The target is heat shock protein HspQ.

Target sequence: MNTRIAKYGIGQVVRHRLFPFRGVVFDVDPEFASNEEWWRAIPENVRPSKDQPFYHLIADGEDGGYVAYVSEQNLEADDTGQPVKNPQAEQVFVAFDHGRYMPKPRQLN

Starting nanobody, numbered sequentially along the chain: QLQLVESGGGLVQPGGSLRLSCEASGFITSYVLDAWYRQAPGKQRELVAQIGSAGIIDYADSVKGRFTISRDNAKNTVYLQMNSLRPEDTAIYYCAKLNLLRPSTRYNYWGKGTPVTVSS

Predicted structure:
């Protein structure tokens, strides 16, 4: 069993260290759990290690935003305190307060 | 969809120079890594040069000091200046835009290739 402590949590706004974009975390994989062919296509010098948390982000976008998948090594904490420019964040979260999005109450069935 | 078209390849003598261009048409995102690859007959495709949106550049060891990657965002064009060409640089050269944020190869784009031959 591999226990990892993710650096960022659901509702937290982060920025990418290589690209000028910001996103809010809405899900976390404890290690790489996505498309292997895509991962192998990344040049080796910028290919993230699989053995780290990967984050599902509702990210700023030029055409209304998108969902991104980014390794922990490529993220930094956002220091602006501002919401993301993606209307999907309002569909996933109930509020934005003190630089963090507040998740909707979990539904149990 | 995004299309990439290479140009500038050809036949050149050892020691010569060529400038490759990769012009993009269609929707262009700023969240890609621009790269040049090459593939010689019987060899695997190899990375030659890359440039990220933040301007970070890297080269294969075999071309450092001889090749220069650059980008003109106003023309949606990426260049590879190849100087001091050697016979081992003979290959088909491909440009690529690799999406590092969306985990699917359908968001990666490749040109059709432009052949470069370095020969006496």
């Amino acid at each position: 069993m591999n226990t990892r402590i993710a650096k960022y949590g659901i509702g937290q706004v982060v920025r990418h260290r290589l690209f000028p974009f910001r996103g809010v975390v809405f899900d976390v994989d404890p290690e790489f759990a996505s498309n292997e062919e895509w991962w192998r296509a990344i040049p080796e010098n910028v290919r993230p290690s699989k053995d780290q948390p990967f984050y599902h982000l509702i990210a700023d976008g030029e055409d209304g935003g998108y969902v991104a998948y980014v390794s922990e090594q490529n993220l930094e904490a956002d220091d602006t305190g501002q919401p993301v420019k993606n209307p999907q964040a309002e569909q996933v979260f109930v509020a934005f307060d003190h630089g963090r999005y507040m998740p909707k109450p979990r539904q149990l069935n | 969809q995004l299309q990439l078209v290479e140009s500038g390849g050809g036949l050149v003598q050892p020691g010569g120079s060529l400038r490759l261009s990769c012009e993009a048409s269609g929707f262009i995102t700023s969240y890609v890594l621009d790269a040049w690859y090459r593939q010689a007959p019987g060899k695997q495709r190899e990375l030659v040069a890359q440039i990220g949106s933040a301007g970070i550049i890297d080269y294969a060891d075999s071309v450092k000091g001889r090749f220069t990657i650059s980008r003109d965002n106003a023309k949606n064009t990426v260049y590879l200046q190849m100087n001091s060409l050697r016979p081992e640089d003979t290959a088909i050269y491909y440009c690529a835009k690799l999406n590092l944020l969306r985990p699917s190869t359908r968001y990666n784009y490749w040109g059709k290739g432009t052949p470069v031959t370095v020969s006496s």

All structures and binding changes described here are computational predictions, not measurements.

The first trial changes L to P at position 101, in the binder's CDR3, and is expected to reduce affinity sharply. L101 nestles against the target's H16, F19, F21 and Y66, and its backbone hydrogen-bonds to the backbone of target Y69. With proline, no reliable binding arrangement emerges. Proline has a shorter reach and no backbone NH, so it may compromise both the packing and the backbone pairing.

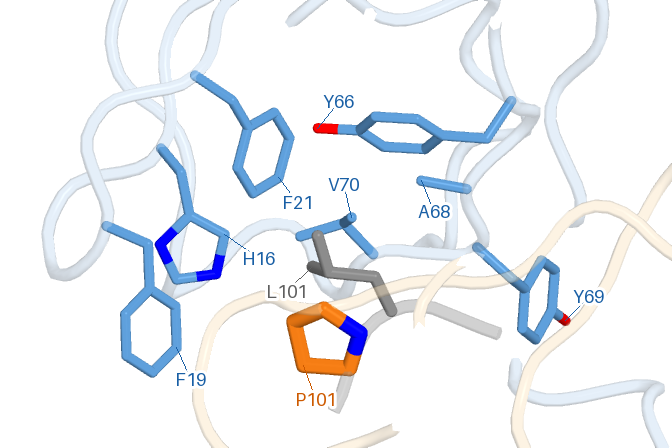
L to P at position 101, with the old side chain in gray, the new one in orange and target residues, including H16, F19, F21, Y66 and Y69, in blue. These views use one predicted model apiece and draw its polar contacts as dashes; the text counts only contacts that most of the models share.

Also in CDR3, N to D at position 108 is predicted to be strongly deleterious. N108 only grazes the target's W38 and A41, yet the variant cannot be placed on the target with confidence. The added negative charge may be responsible, but such light contacts do not explain so large an effect.

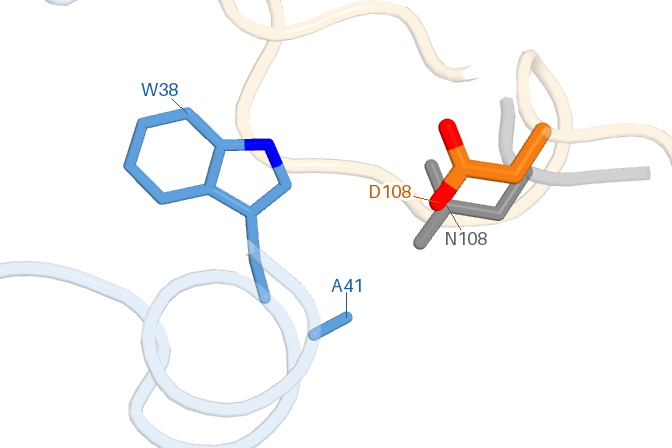
N to D at position 108, beside target W38 and A41.

In CDR1, T to S at position 29 is expected to enhance affinity. The threonine has no lasting contact with the target, whereas serine hydrogen-bonds to target E62. Both carry a hydroxyl, and shedding the methyl group may let it turn toward the carboxylate. This variant becomes the running best.

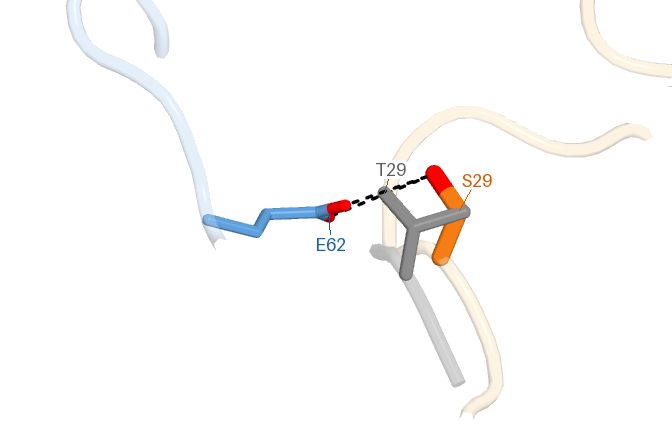
T to S at position 29, with target E62.

A large drop in affinity is expected from D to L at position 58, in CDR2. D58 rests against the target's N45 and hydrogen-bonds to it. Leucine's side chain cannot make that bond, which may be why the variant has no dependable modelled complex.

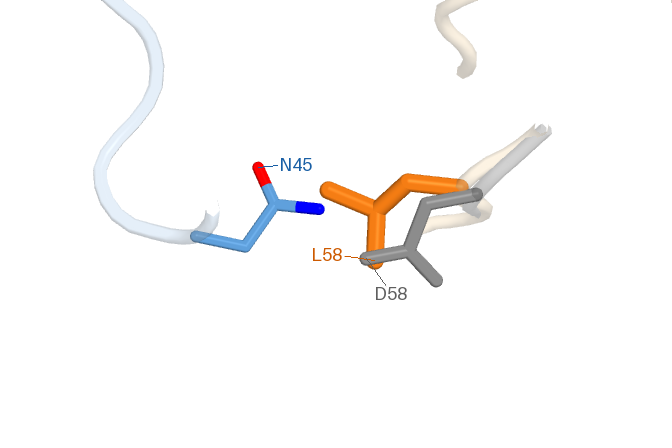
D to L at position 58 near target N45, with the variant overlaid on the earlier design's pose.

The next substitution, G to I at position 52 in CDR2, is predicted to be beneficial. Glycine has no side chain and makes no consistent contact, while isoleucine reaches the target's L18. Covering that hydrophobic side chain is a plausible source of the gain. I52 joins S29 in the running best.

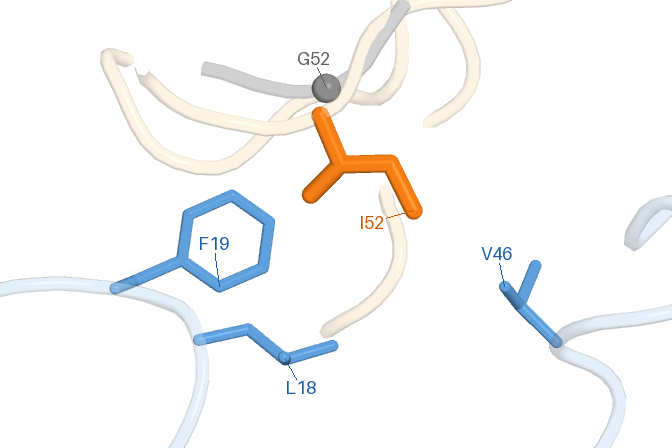
G to I at position 52, with target L18, F19 and V46.

Changing P to W at position 103, in CDR3, is expected to reduce affinity greatly. The proline ring lies against two target aromatics, W38 and Y69, and with tryptophan the binder's placement becomes uncertain. The bulky indole may not fit, and the loop also loses proline's rigidity.

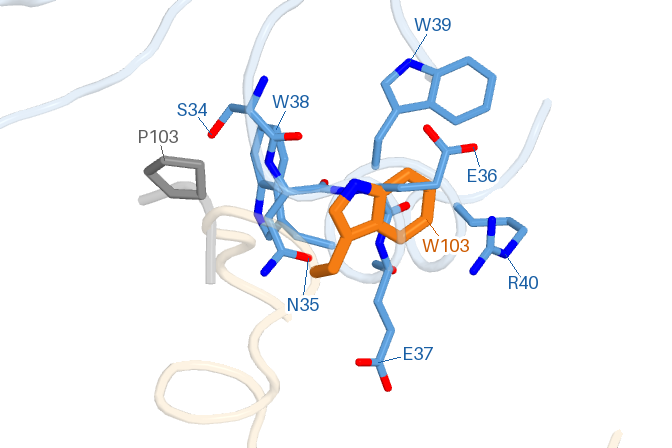
P to W at position 103, overlaid on the earlier design's pose, with target residues S34 through R40.

N to R at position 99, in the same loop, is predicted to be highly deleterious. N99 makes a backbone-mediated hydrogen bond with target W38, while the arginine variant finds no convincing fit. A long, charged side chain could disturb the loop shape that this bond needs.

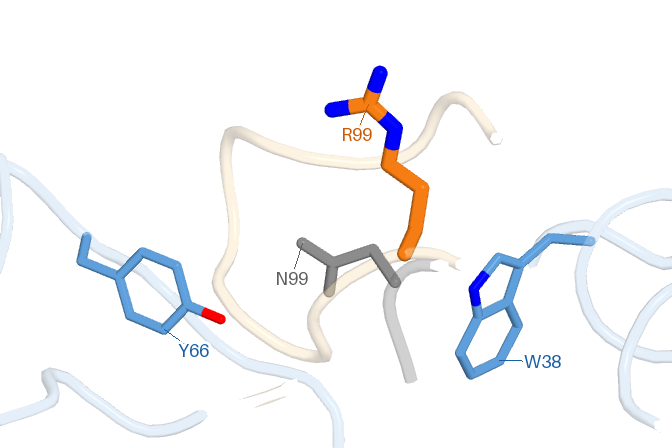
N to R at position 99, superimposed on the earlier design's pose, with target W38 and Y66.

Another trial changes P to I at position 103, and affinity is expected to fall steeply. Proline's contacts with target W38 and Y69 give way to an uncertain binding mode. Isoleucine is hydrophobic and much smaller than tryptophan, which suggests that proline's particular shape or backbone constraint matters here.

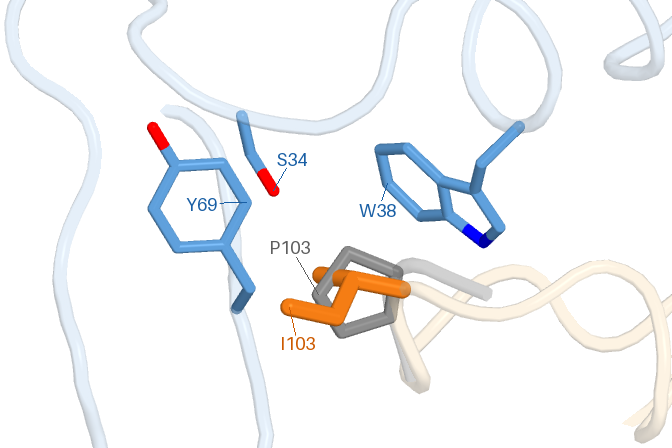
P to I at position 103, with target S34, W38 and Y69.

For N to T at position 99, the predicted effect is strongly deleterious. No trustworthy complex remains in which to look for the hydrogen bond to target W38. Since small, polar threonine fares poorly just as arginine does, asparagine's specific geometry may be what supports the loop.

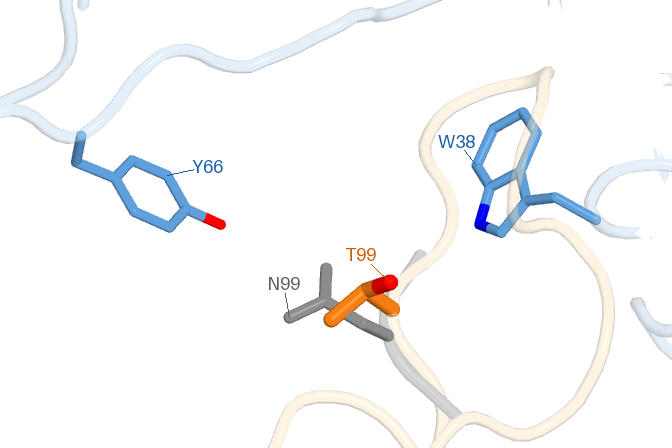
N to T at position 99, laid over the earlier design's pose, with target W38 and Y66.

Back in CDR1, V to Y at position 32 is expected to enhance affinity. Either residue only brushes the target's F19. Meanwhile, binder S30 loses its hydrogen bonds to target E62, and binder Y31 loses its packing against target Y66, so the contacts do not account for the improvement. Y32 is carried forward with S29 and I52.

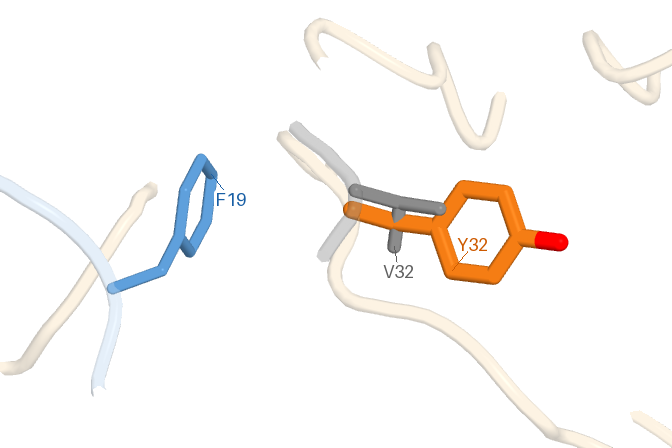
V to Y at position 32, beside target F19.

The substitution of I to T at position 52 is predicted to be severely deleterious. In the running best, I52 touches both L18 and F19 of the target. Threonine holds neither, and the binder's framework residue L47 also loses contact with target P43. Together with the glycine comparison, this suggests that the patch needs a sizeable nonpolar side chain.

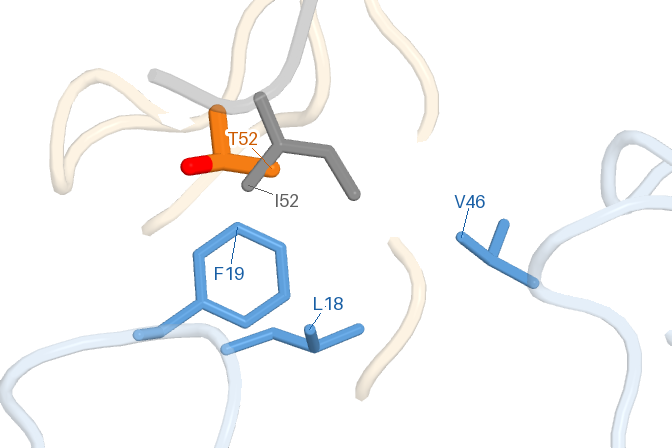
I to T at position 52, with target L18, F19 and V46.

With P to Y at position 103, a large reduction in affinity is expected. Tyrosine keeps the contacts with target W38 and Y69 and adds one with S34, so touching more of the target is no guarantee of improvement. All three replacements at this position fit the idea that proline holds CDR3 in a favorable shape.

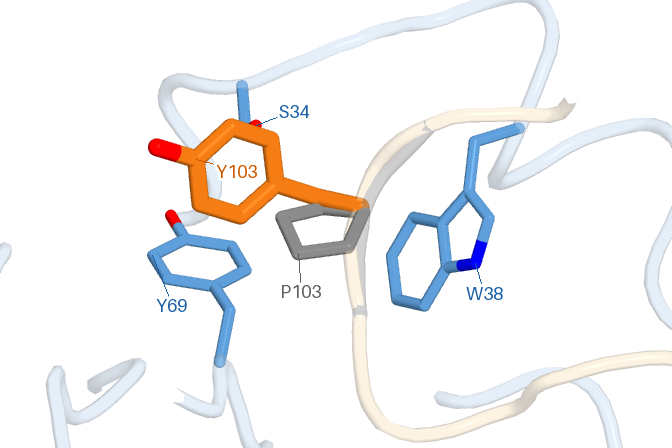
P to Y at position 103, with target S34, W38 and Y69.

In CDR2, Q to F at position 50 is expected to reduce affinity. Glutamine sits against the target's P43 and hydrogen-bonds to its N45. Phenylalanine spreads across P43, N45 and V46 but gives up the bond, and the extra packing apparently does not compensate. As at binder position 58, a polar partner for N45 seems preferable.

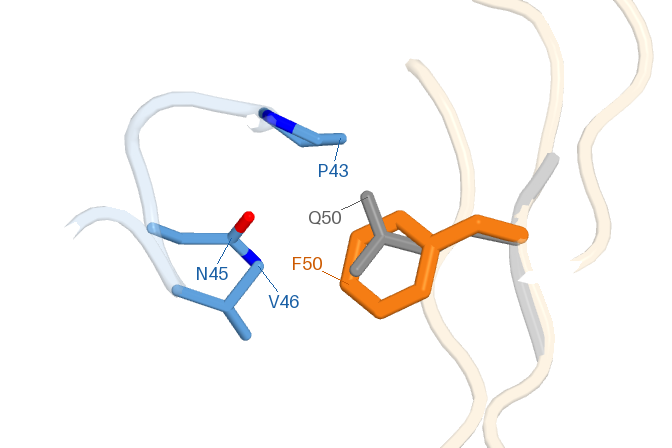
Q to F at position 50, with target P43, N45 and V46.

T to P at position 105, in CDR3, is predicted to be deleterious. Threonine leans on the target's E37 and W38, while proline contacts N35 and E37. A salt bridge also appears between binder R102 and target D63. Losing the contact with W38, or restricting the backbone at this point, may outweigh that new interaction.

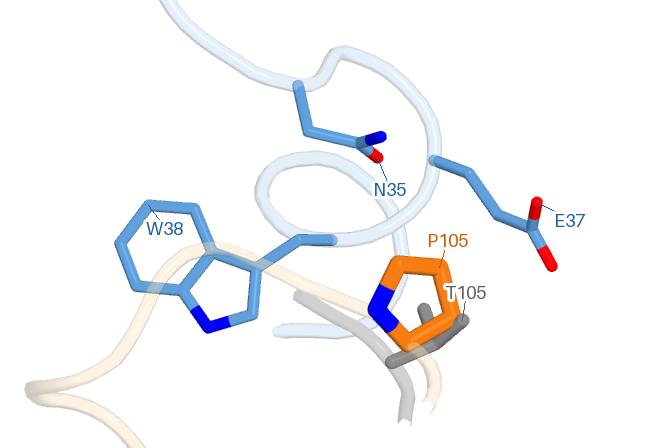
T to P at position 105, with target N35, E37 and W38.

The predicted effect of Y to V at position 31, in CDR1, is neutral. Tyrosine covers the target's F19, P20 and F21 and hydrogen-bonds to the P20 backbone, whereas valine merely skims target F19 and Y66. The contacts do not explain why so much can be lost at no evident cost. The running best keeps Y31.

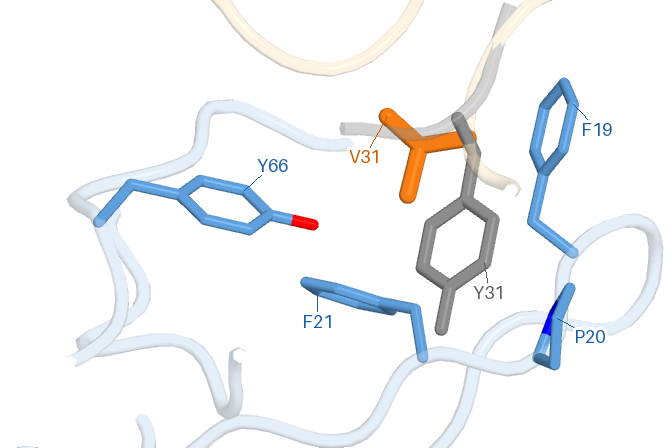
Y to V at position 31, with target F19, P20, F21 and Y66.

Nearby in CDR1, L to H at position 33 is expected to reduce affinity substantially. Both residues meet target P43, but the surrounding contacts shift. Binder Y31 and I52 leave target F19 and pick up Y66 and V46 respectively, and binder L47 parts from P43. The more polar, flat histidine may sit poorly against that proline and unsettle its neighbors.

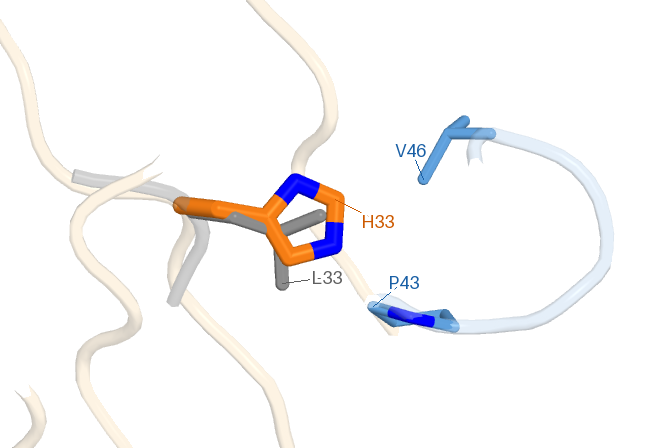
L to H at position 33, with target P43 and V46.

The best design overall combines T to S at position 29, V to Y at position 32 and G to I at position 52. Its interface is modelled with confidence, and its predicted affinity is far better than that of the start.

Final sequence: QLQLVESGGGLVQPGGSLRLSCEASGFISSYYLDAWYRQAPGKQRELVAQIISAGIIDYADSVKGRFTISRDNAKNTVYLQMNSLRPEDTAIYYCAKLNLLRPSTRYNYWGKGTPVTVSS

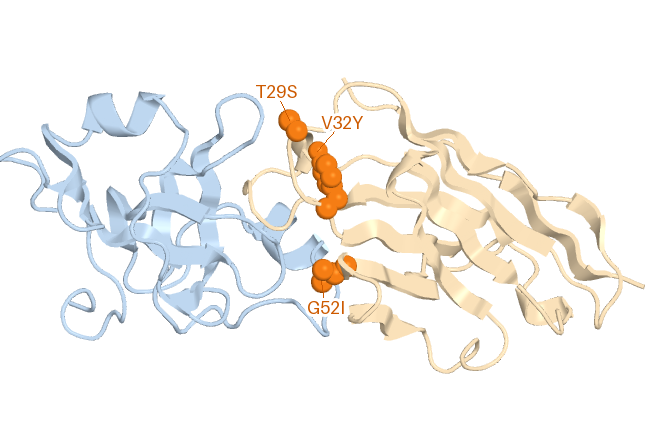
The whole final complex, with the target in pale blue, the binder in pale orange and the side chains that differ from the start as orange spheres.

Against HspQ, the predictions favor a binder that covers the target's L18, F19 and F21 with hydrophobic side chains. Binder I52, L100 and L101 do this, with L101 also pairing backbones with target Y69. Around target W38, they favor a CDR3 that keeps asparagine at 99 and 108, proline at 103 and threonine at 105, probably for loop shape as well as contact. Target P43 suits nonpolar neighbors, here binder L33, L47 and L98, while target N45 suits hydrogen-bonding partners, here Q50 and D58. In CDR1, serine at 29 and tyrosine at 32 are preferred, although neither is a main contact in the final complex, and position 31 accepts tyrosine or valine.

The predictions argue against trading the hydrogen bonds to target N45 for hydrophobic bulk, putting polar residues at binder positions 33 or 52, and adding charge at 99 or 108. They also favor keeping the proline at 103 and avoiding new ones at 101 and 105.